Interviewer: The target is a PB1 domain-containing protein from Opisthorchiidae: MPVVKIHLKLPEPKKPEVCRWTPNKPLNDLTIKDIHNRCEKMDDGTYDNYSIRWNDGTDMCLITNNDQLREAIRLQRAKIKDTEEEFSFYVEAHPPVKSAGGRPAARPR

The starting antibody Fv, numbered sequentially along each chain, is: VH: QVQLQESGPGLVKPSETLSLTCSVSGASISGASNIWIRQPAGKGLEWIGRFRQEGLTDYNPSLRSRVTMSVDTSKNQFSLKLTSVTAADTAVYYCARRTVGDEDLSLRVYWGQGTLVTVSS VL: DIQMTQSPATLSASVGDRVSITCRASQSVSKYLAWYQQKPGKAPKLLIYKASTLASGVPSRFSGSGSGSEFTLTISSLQPDDFAIYYCQQIFGDSHTFGQGTKVEIK

This is the structural model for those sequences.
């Protein structure tokens, strides 16, 4: 059974958390929503906004959709030695944005 | 001080689409759960759905075929559409925002005042 | 879909009484359970989250306990302001279902 390792970075002062997780579905059926839902449980429902990355050996590559997730899984699988399938994702939880009216770059009149 | 306000028609004809908008002030709709809940008169609360971010919307399975949530970030608003309404959809509709306090990291849930939507000919 | 069942449906009590309301889930929701208070004509107010964590500004006479599939809200000494309807809500599943409510009223 493939194992997913979630490295969750939380806003300070909370320490990062790492969790090993075996999804209830084949890895090819894993979705961005599945990862978000797992992170939500890791932080006890505290945050709702996450960014997901994976390490391709040189860069921390962003995953924003299911196509990118599939590609990350395919490329990680191609590099894994034969003894254990373990797939790492690096997730950052984001605090709410403090902005009246939702305009992050609002200019004066 | 985060405030939520529901707006939309208070009367909707059967078979038509109920449309509501929640306007949020004091915080961005990004980075929180944006939620619709309803309550028929004299009855309990029914969770309708939530929007977290693009591609991450969850709906009550009993309503999923008729419900759509959307967001307008430029207006800091999120909206509900419920199609093919009947008298059973008459209720007070609340919007809510579930988030964390930025100073104490405690869970906060903000509610609008609620708006009555009546489905009647 | 996770069903939440509250008991009792109605609870009659006097000021000063210790009262308890039970919420049962159709499957385990771990600790992802909240309690709300609602008064007539008002939106609900969060009392408890994560089964036992008191929300900001909520009086300490309110407490929550339980995990998995059975949860209890306790009011240690009922006050006049506490006569209301109480709802549990699970946030474990994809759909965040409420219990049907428990009305606490004057005996």
């Amino acid at each position: 059974m493939p194992v997913v390792k979630i490295h969750l970075k939380l806003p300070e002062p909370k320490k990062p958390e790492v969790c090993r997780w075996t999804p209830n579905k084949p890895l090819n059926d894993l979705t961005i929503k599945d990862i978000h839902n797992r992170c939500e449980k890791m932080d006890d429902g505290t945050y709702d906004n996450y960014s997901i990355r994976w390490n391709d050996g040189t860069d921390m590559c962003l995953i924003t959709n299911n196509d990118q997730l599939r590609e990350a899984i395919r490329l990680q699988r191609a590099k894994i030695k034969d003894t254990e399938e373990e797939f790492s994702f690096y997730v950052e939880a984001h605090p709410p944005v403090k902005s009246a009216g939702g305009r992050p770059a609002a200019r004066p009149r | 001080q985060v405030q939520l306000q529901e707006s939309g028609p208070g009367l909707v004809k059967p078979s038509e689409t109920l449309s509501l908008t929640c306007s949020v002030s004091g915080a961005s709709i990004s980075g929180a759960s944006n939620i619709w809940i309803r309550q028929p008169a004299g009855k309990g609360l029914e969770w309708i759905g939530r929007f977290r971010q693009e591609g991450l919307t969850d709906y009550n399975p009993s309503l999923r075929s008729r419900v759509t949530m959307s967001v307008d970030t430029s207006k800091n608003q999120f909206s509900l559409k419920l199609t093919s309404v009947t008298a059973a959809d008459t209720a007070v509709y609340y919007c809510a925002r579930r988030t964390v306090g930025d100073e104490d990291l405690s869970l906060r849930v903000y509610w609008g005042q609620g708006t009555l939507v009546t489905v009647s000919s | 879909d996770i069903q939440m069942t509250q008991s009792p449906a109605t609870l009659s009590a006097s000021v000063g009484d210790r009262v308890s309301i039970t919420c049962r889930a159709s499957q385990s929701v771990s600790k992802y359970l909240a309690w709300y208070q609602q008064k007539p004509g008002k939106a609900p107010k969060l009392l408890i989250y994560k089964a036992s964590t008191l929300a900001s500004g909520v009086p300490s006479r309110f407490s929550g306990s339980g995990s998995g599939s059975e949860f209890t809200l306790t009011i240690s000494s009922l006050q006049p302001d506490d006569f209301a309807i109480y709802y549990c809500q699970q946030i474990f599943g994809d759909s965040h279902t409420f219990g049907q409510g428990t009305k606490v009223e004057i005996k």

Designer: All structures and binding effects here are computed predictions, not measurements.

Interviewer: How does VH p.Arg52Glu + p.Asp58Glu compare in affinity with the starting reference?

Designer: VH Arg52 salt-bridges target Glu40 and contacts Asn37 and Asp48, while VH Asp58 pairs with target Lys33. The candidate is predicted to fall far short. No reliable pose emerges, plausibly because VH Glu52 faces acidic neighbours.

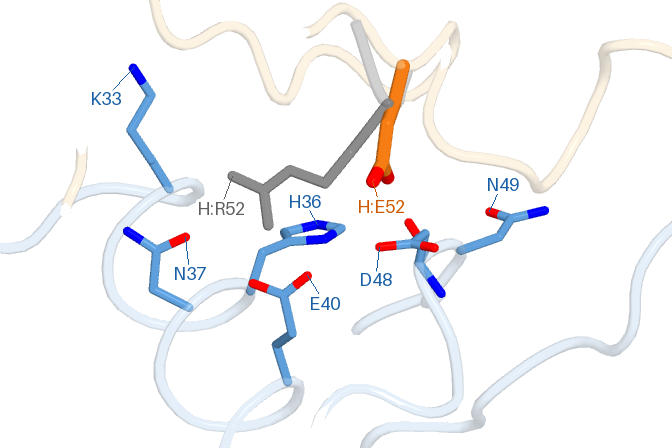
VH p.Arg52Glu overlaid on the reference pose near target Asn37, Glu40 and Asp48, with the old side chain gray, the new orange and target residues blue. In every panel, a dashed line is a polar contact in that particular model; the description keeps to bonds found in a majority of the models.

Interviewer: Does VH p.Ala32Asn + p.Arg98Lys gain or lose affinity?

Designer: VH Ala32 grazes target Asp48; VH Arg98 salt-bridges it and hydrogen-bonds to the target's Gly45 backbone. The candidate gains predicted affinity and becomes the reference. VH Lys98 keeps that hydrogen bond and pairs with target Glu40, while VH Asn32 brushes target Asp48 and Pro96. Lysine may fit this acidic patch better, though either substitution could be responsible.

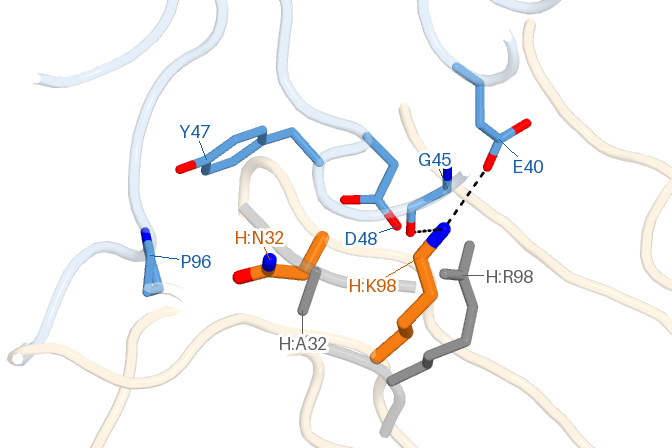
VH p.Ala32Asn + p.Arg98Lys near target Glu40, Gly45, Asp48 and Pro96.

Interviewer: Would VH p.Gly26Ala + p.Ser33Asp make binding weaker or stronger?

Designer: VH Gly26 skims target Lys98 and Ser99, and VH Ser33 hydrogen-bonds to target Asp48. Far weaker, the prediction says, with no dependable pose. Placing a carboxylate beside Asp48 probably causes repulsion.

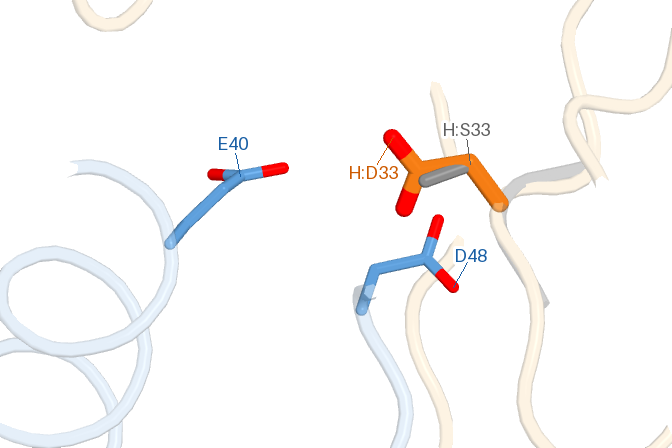
VH p.Ser33Asp overlaid on the reference pose near target Glu40 and Asp48.

Interviewer: How do you rate VH p.Ser33Arg + p.Gln53Trp?

Designer: This replaces the same serine, plus a glutamine lightly touching target His36 and Tyr50. It is predicted to be very harmful, leaving the pose uncertain. Arginine complements the nearby acids, so the bulk of either newcomer may be the trouble.

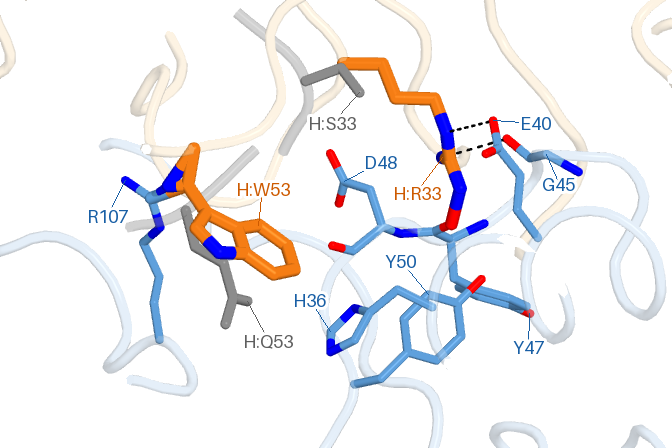
VH p.Ser33Arg + p.Gln53Trp near target His36, Glu40, Asp48 and Tyr50.

Interviewer: Does binding rise after VL p.Tyr32Leu + p.Ile91Tyr?

Designer: VL Tyr32 lies against target Lys41 and Asp44, hydrogen-bonding to the former's backbone; VL Ile91 has no lasting contact. Yes, predicted binding rises, making this the reference. VL Leu32 retains only target Asp44, and VL Tyr91 grazes target Asp44 and Gly45. These sparse contacts do not explain the gain.

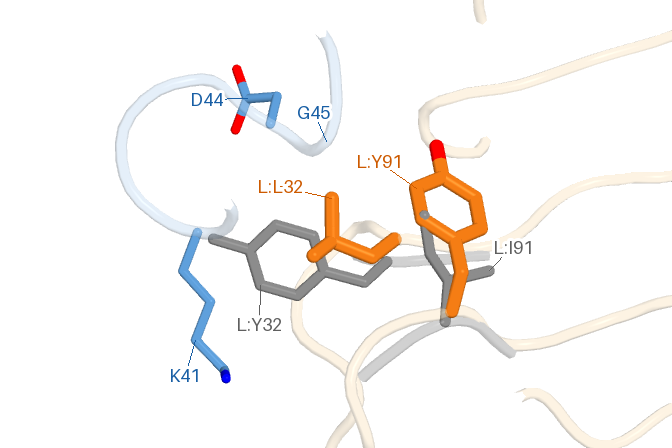
VL p.Tyr32Leu + p.Ile91Tyr near target Lys41, Asp44 and Gly45.

Interviewer: How does VH p.Lys98Ile + p.Val100Asn compare with that reference?

Designer: VH Lys98 now bonds with target Asp48 and the Gly45 backbone, while VH Val100 rests on target Thr46 and Pro96. Predicted affinity falls far short, and no convincing pose forms. Losing the positive charge, making a nonpolar contact polar, or both could account for it.

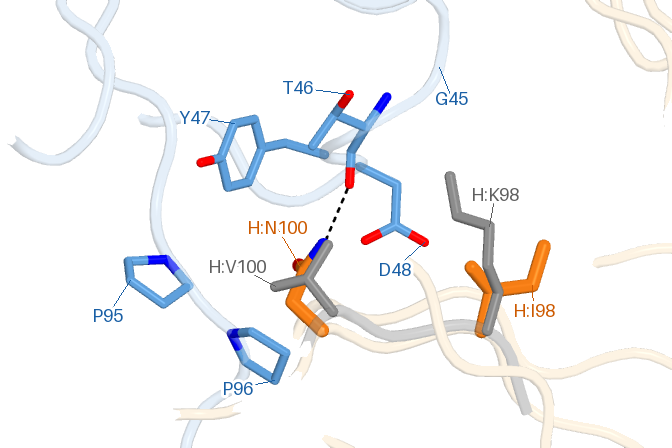
VH p.Lys98Ile + p.Val100Asn near target Gly45, Thr46, Asp48 and Pro96.

Interviewer: Is affinity gained or lost with VH p.Arg97Lys + p.Lys98Arg?

Designer: VH Arg97 has no stable target partner, whereas VH Lys98 holds target Gly45 and Asp48. The candidate loses predicted affinity. VH Arg98 keeps both interactions and others appear elsewhere, so the contacts leave this unexplained. Perhaps VH Arg97 supports the loop's shape, or lysine fits position 98 better.

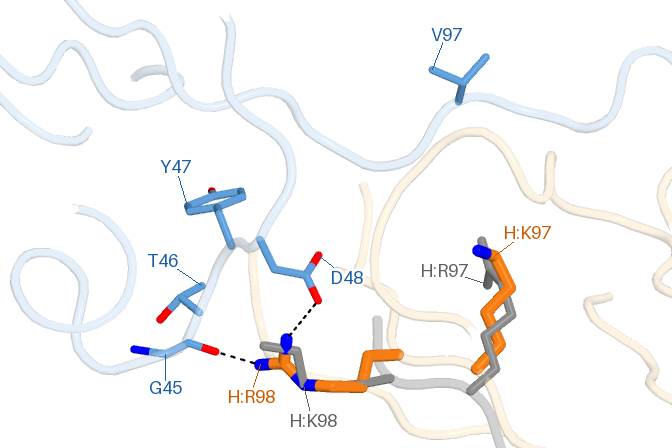
VH p.Arg97Lys + p.Lys98Arg near target Gly45, Thr46 and Asp48.

Interviewer: Is binding weaker or stronger with VH p.Glu54Arg?

Designer: VH Glu54 makes no consistent target contact. Weaker, by prediction. The arginine reaches target Thr64, and VH Gln53 gains a hydrogen bond to target Asn49, neither of which accounts for the loss.

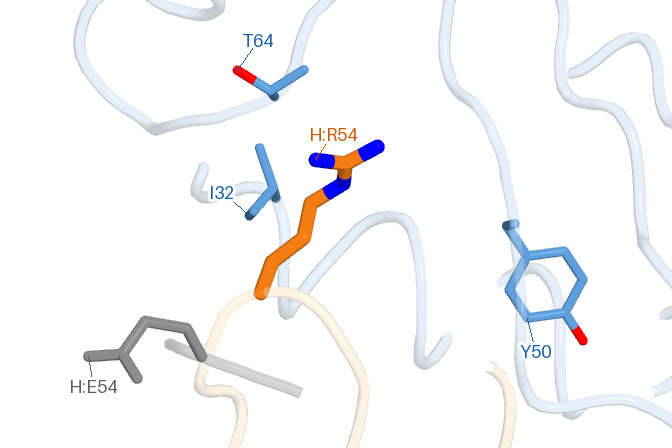
VH p.Glu54Arg near target Ile32, Tyr50 and Thr64.

Interviewer: What is your rating of VH p.Asp102Ala?

Designer: VH Asp102 salt-bridges target Lys98. The predicted effect is about neutral, so the reference keeps aspartate. Alanine loses the contact, suggesting the bridge contributes little, as is common when water competes for charges.

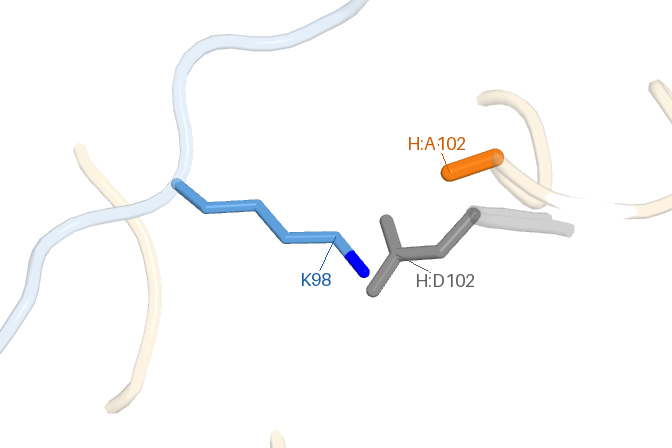
VH p.Asp102Ala near target Lys98.

Interviewer: Does VH p.Ala27Arg + VL p.Tyr91Asn raise binding?

Designer: VH Ala27 brushes target Val97 and Ser99, and VL Tyr91 skims target Asp44 and Gly45. No, predicted binding falls. VH Arg27 meets target Pro96, but VH Lys98 loses its bridge to target Asp48, and VL Lys50 approaches target Lys14. Poorer charge pairing may be the cause.

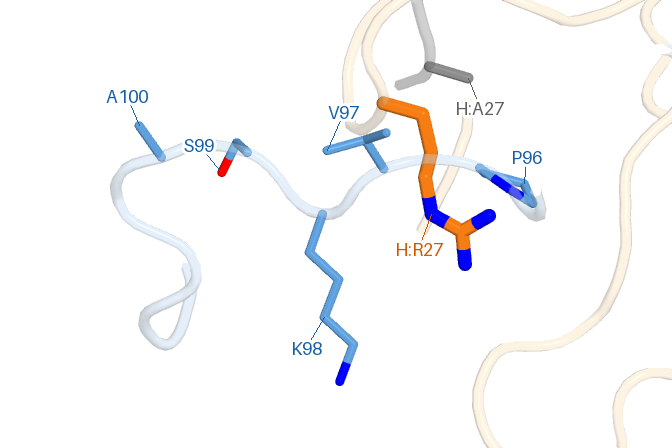
VH p.Ala27Arg near target Pro96, Val97 and Ser99.

Interviewer: How does VH p.Asn32Leu stand against the reference?

Designer: VH Asn32 sits against target Pro96. The candidate falls short in modelled affinity. Leucine touches the same proline, so no lost contact explains it; a smaller, polar side chain may suit this spot near target Asp48.

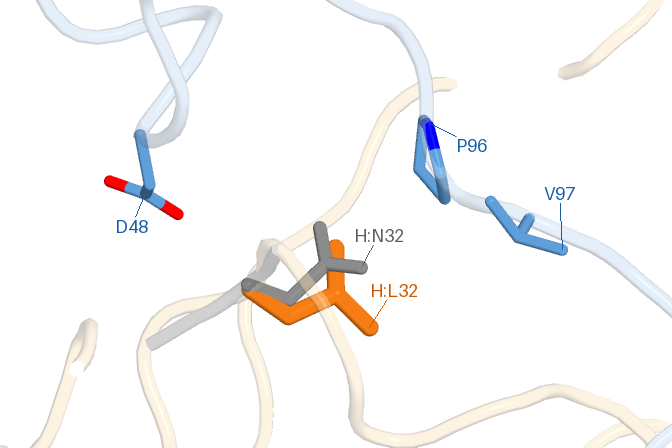
VH p.Asn32Leu near target Asp48, Pro96 and Val97.

Interviewer: Does VH p.Gly31His + p.Leu56Phe gain affinity or lose it?

Designer: VH Gly31 grazes target Asp48 and Asn49, while VH Leu56 nestles against target Ile32, Lys33 and His36. Neither: predicted affinity is roughly conserved, and the reference stays. VH Phe56 keeps those partners and VH His31 hydrogen-bonds to target Asn49, perhaps offset by contacts lost with target Asn37, Pro96 and Val97.

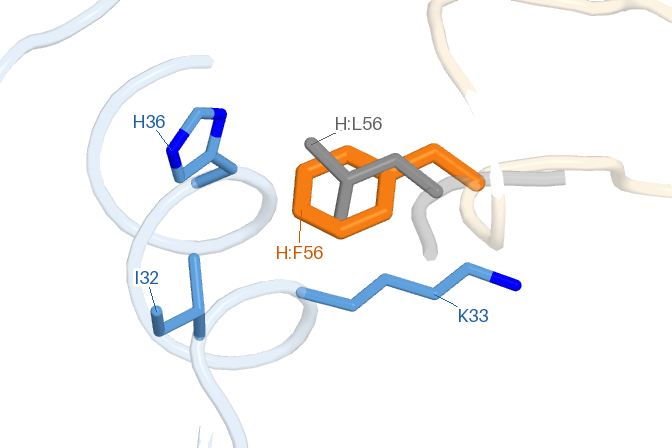
VH p.Leu56Phe near target Ile32, Lys33 and His36.

Interviewer: Would VH p.Arg50Lys + p.Val100Pro bind more weakly or more strongly?

Designer: VH Arg50 salt-bridges target Glu40, and VH Val100 contacts target Thr46 and Pro96. Far weaker binding is expected, without a trustworthy pose. Lysine may lack the reach, or proline may distort the loop.

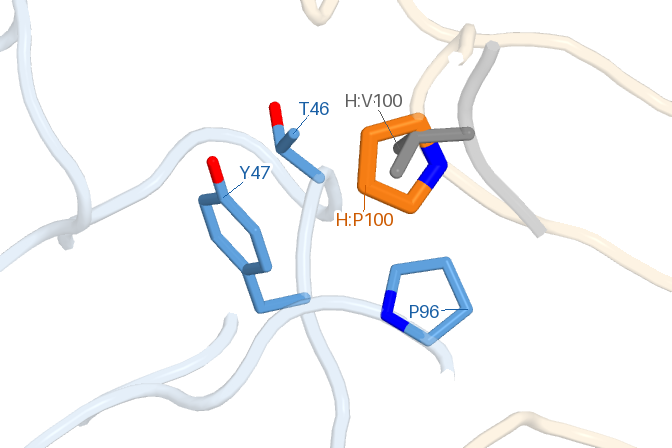
VH p.Val100Pro near target Thr46, Tyr47 and Pro96.

Interviewer: How would you rate VH p.Gly31Tyr + p.Leu56Ile?

Designer: Again, the glycine skims target Asp48 and Asn49, and the leucine meets the target helix at Ile32, Lys33 and His36. This is predicted to be beneficial and becomes the reference. VH Tyr31 spreads across target Asn49 and His94 through Val97, VH Ile56 keeps the helix contacts, and VH Gln53 gains hydrogen bonds to target Asn49 and the Tyr50 backbone. Aromatic packing plausibly helps, but neither substitution is tested alone.

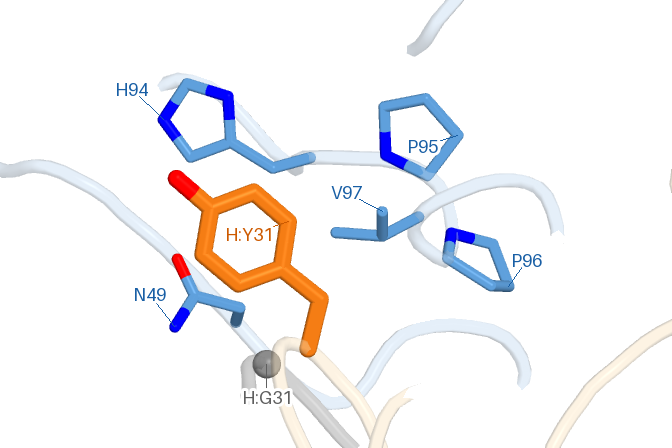
VH p.Gly31Tyr near target Asn49 and His94 through Val97.

Interviewer: Does binding rise after VH p.Leu107Arg?

Designer: VH Leu107 has no persistent target contact. Yes, computed binding rises, and the substitution is kept. Arginine just reaches target Gly45; VH Val100 gains target Tyr47, while VH Tyr31 loses target Pro95. Extra positive charge near the acidic loop may help, though so slight a contact explains little.

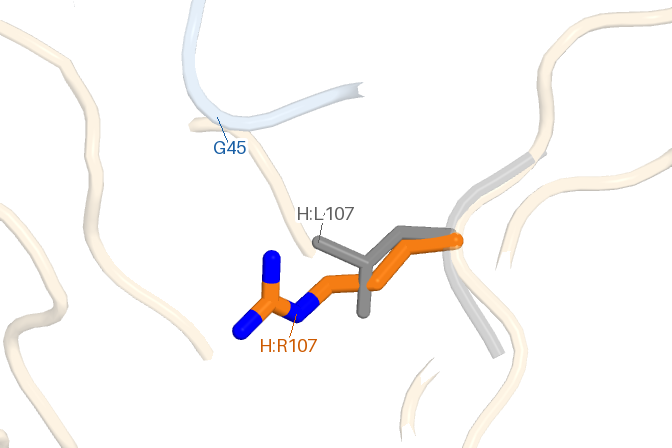
VH p.Leu107Arg near target Gly45.

Interviewer: Which candidate is best overall?

Designer: This last one, predicted to bind far better than the start. It carries VH p.Gly31Tyr + p.Ala32Asn + p.Leu56Ile + p.Arg98Lys + p.Leu107Arg and VL p.Tyr32Leu + p.Ile91Tyr: VH: QVQLQESGPGLVKPSETLSLTCSVSGASISYNSNIWIRQPAGKGLEWIGRFRQEGITDYNPSLRSRVTMSVDTSKNQFSLKLTSVTAADTAVYYCARKTVGDEDLSRRVYWGQGTLVTVSS VL: DIQMTQSPATLSASVGDRVSITCRASQSVSKLLAWYQQKPGKAPKLLIYKASTLASGVPSRFSGSGSGSEFTLTISSLQPDDFAIYYCQQYFGDSHTFGQGTKVEIK

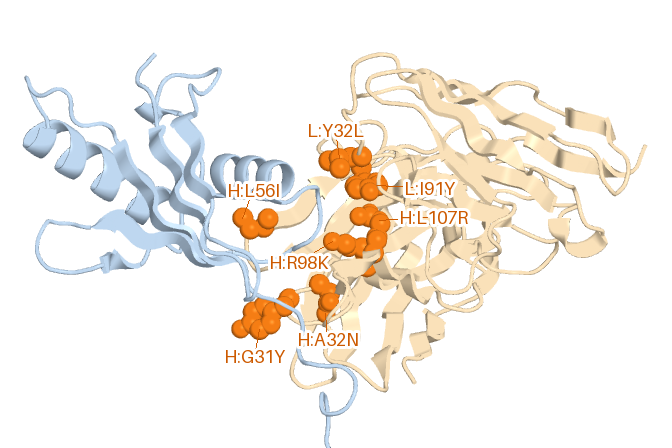
The final complex, with the target pale blue, the binder pale orange and side chains differing from the start as orange spheres.

Interviewer: What does this target want from a binder?

Designer: The predictions favor positive charges and hydrogen-bond donors facing target Glu40 and Asp48: VH Arg50, Arg52, Lys98 and a small Ser33. Around them, they favor nonpolar VH Ile56 against the helix and VH Val100 against target Thr46, Tyr47 and Pro96. Aromatic VH Tyr31 and polar VH Gln53 meet target Asn49, while acidic VH Asp58 pairs with target Lys33. At the edges, they prefer VH Asn32, VH Arg107, and VL Leu32 together with Tyr91.

They argue against acids at VH 52 or 33, bulk at VH 33 and 53, an uncharged VH 98, and asparagine or proline at VH 100, although each warning comes from paired substitutions. VH Arg54 and VH Leu32 each lower predicted affinity alone, so adding charge or hydrophobic surface is favored only where the site suits it.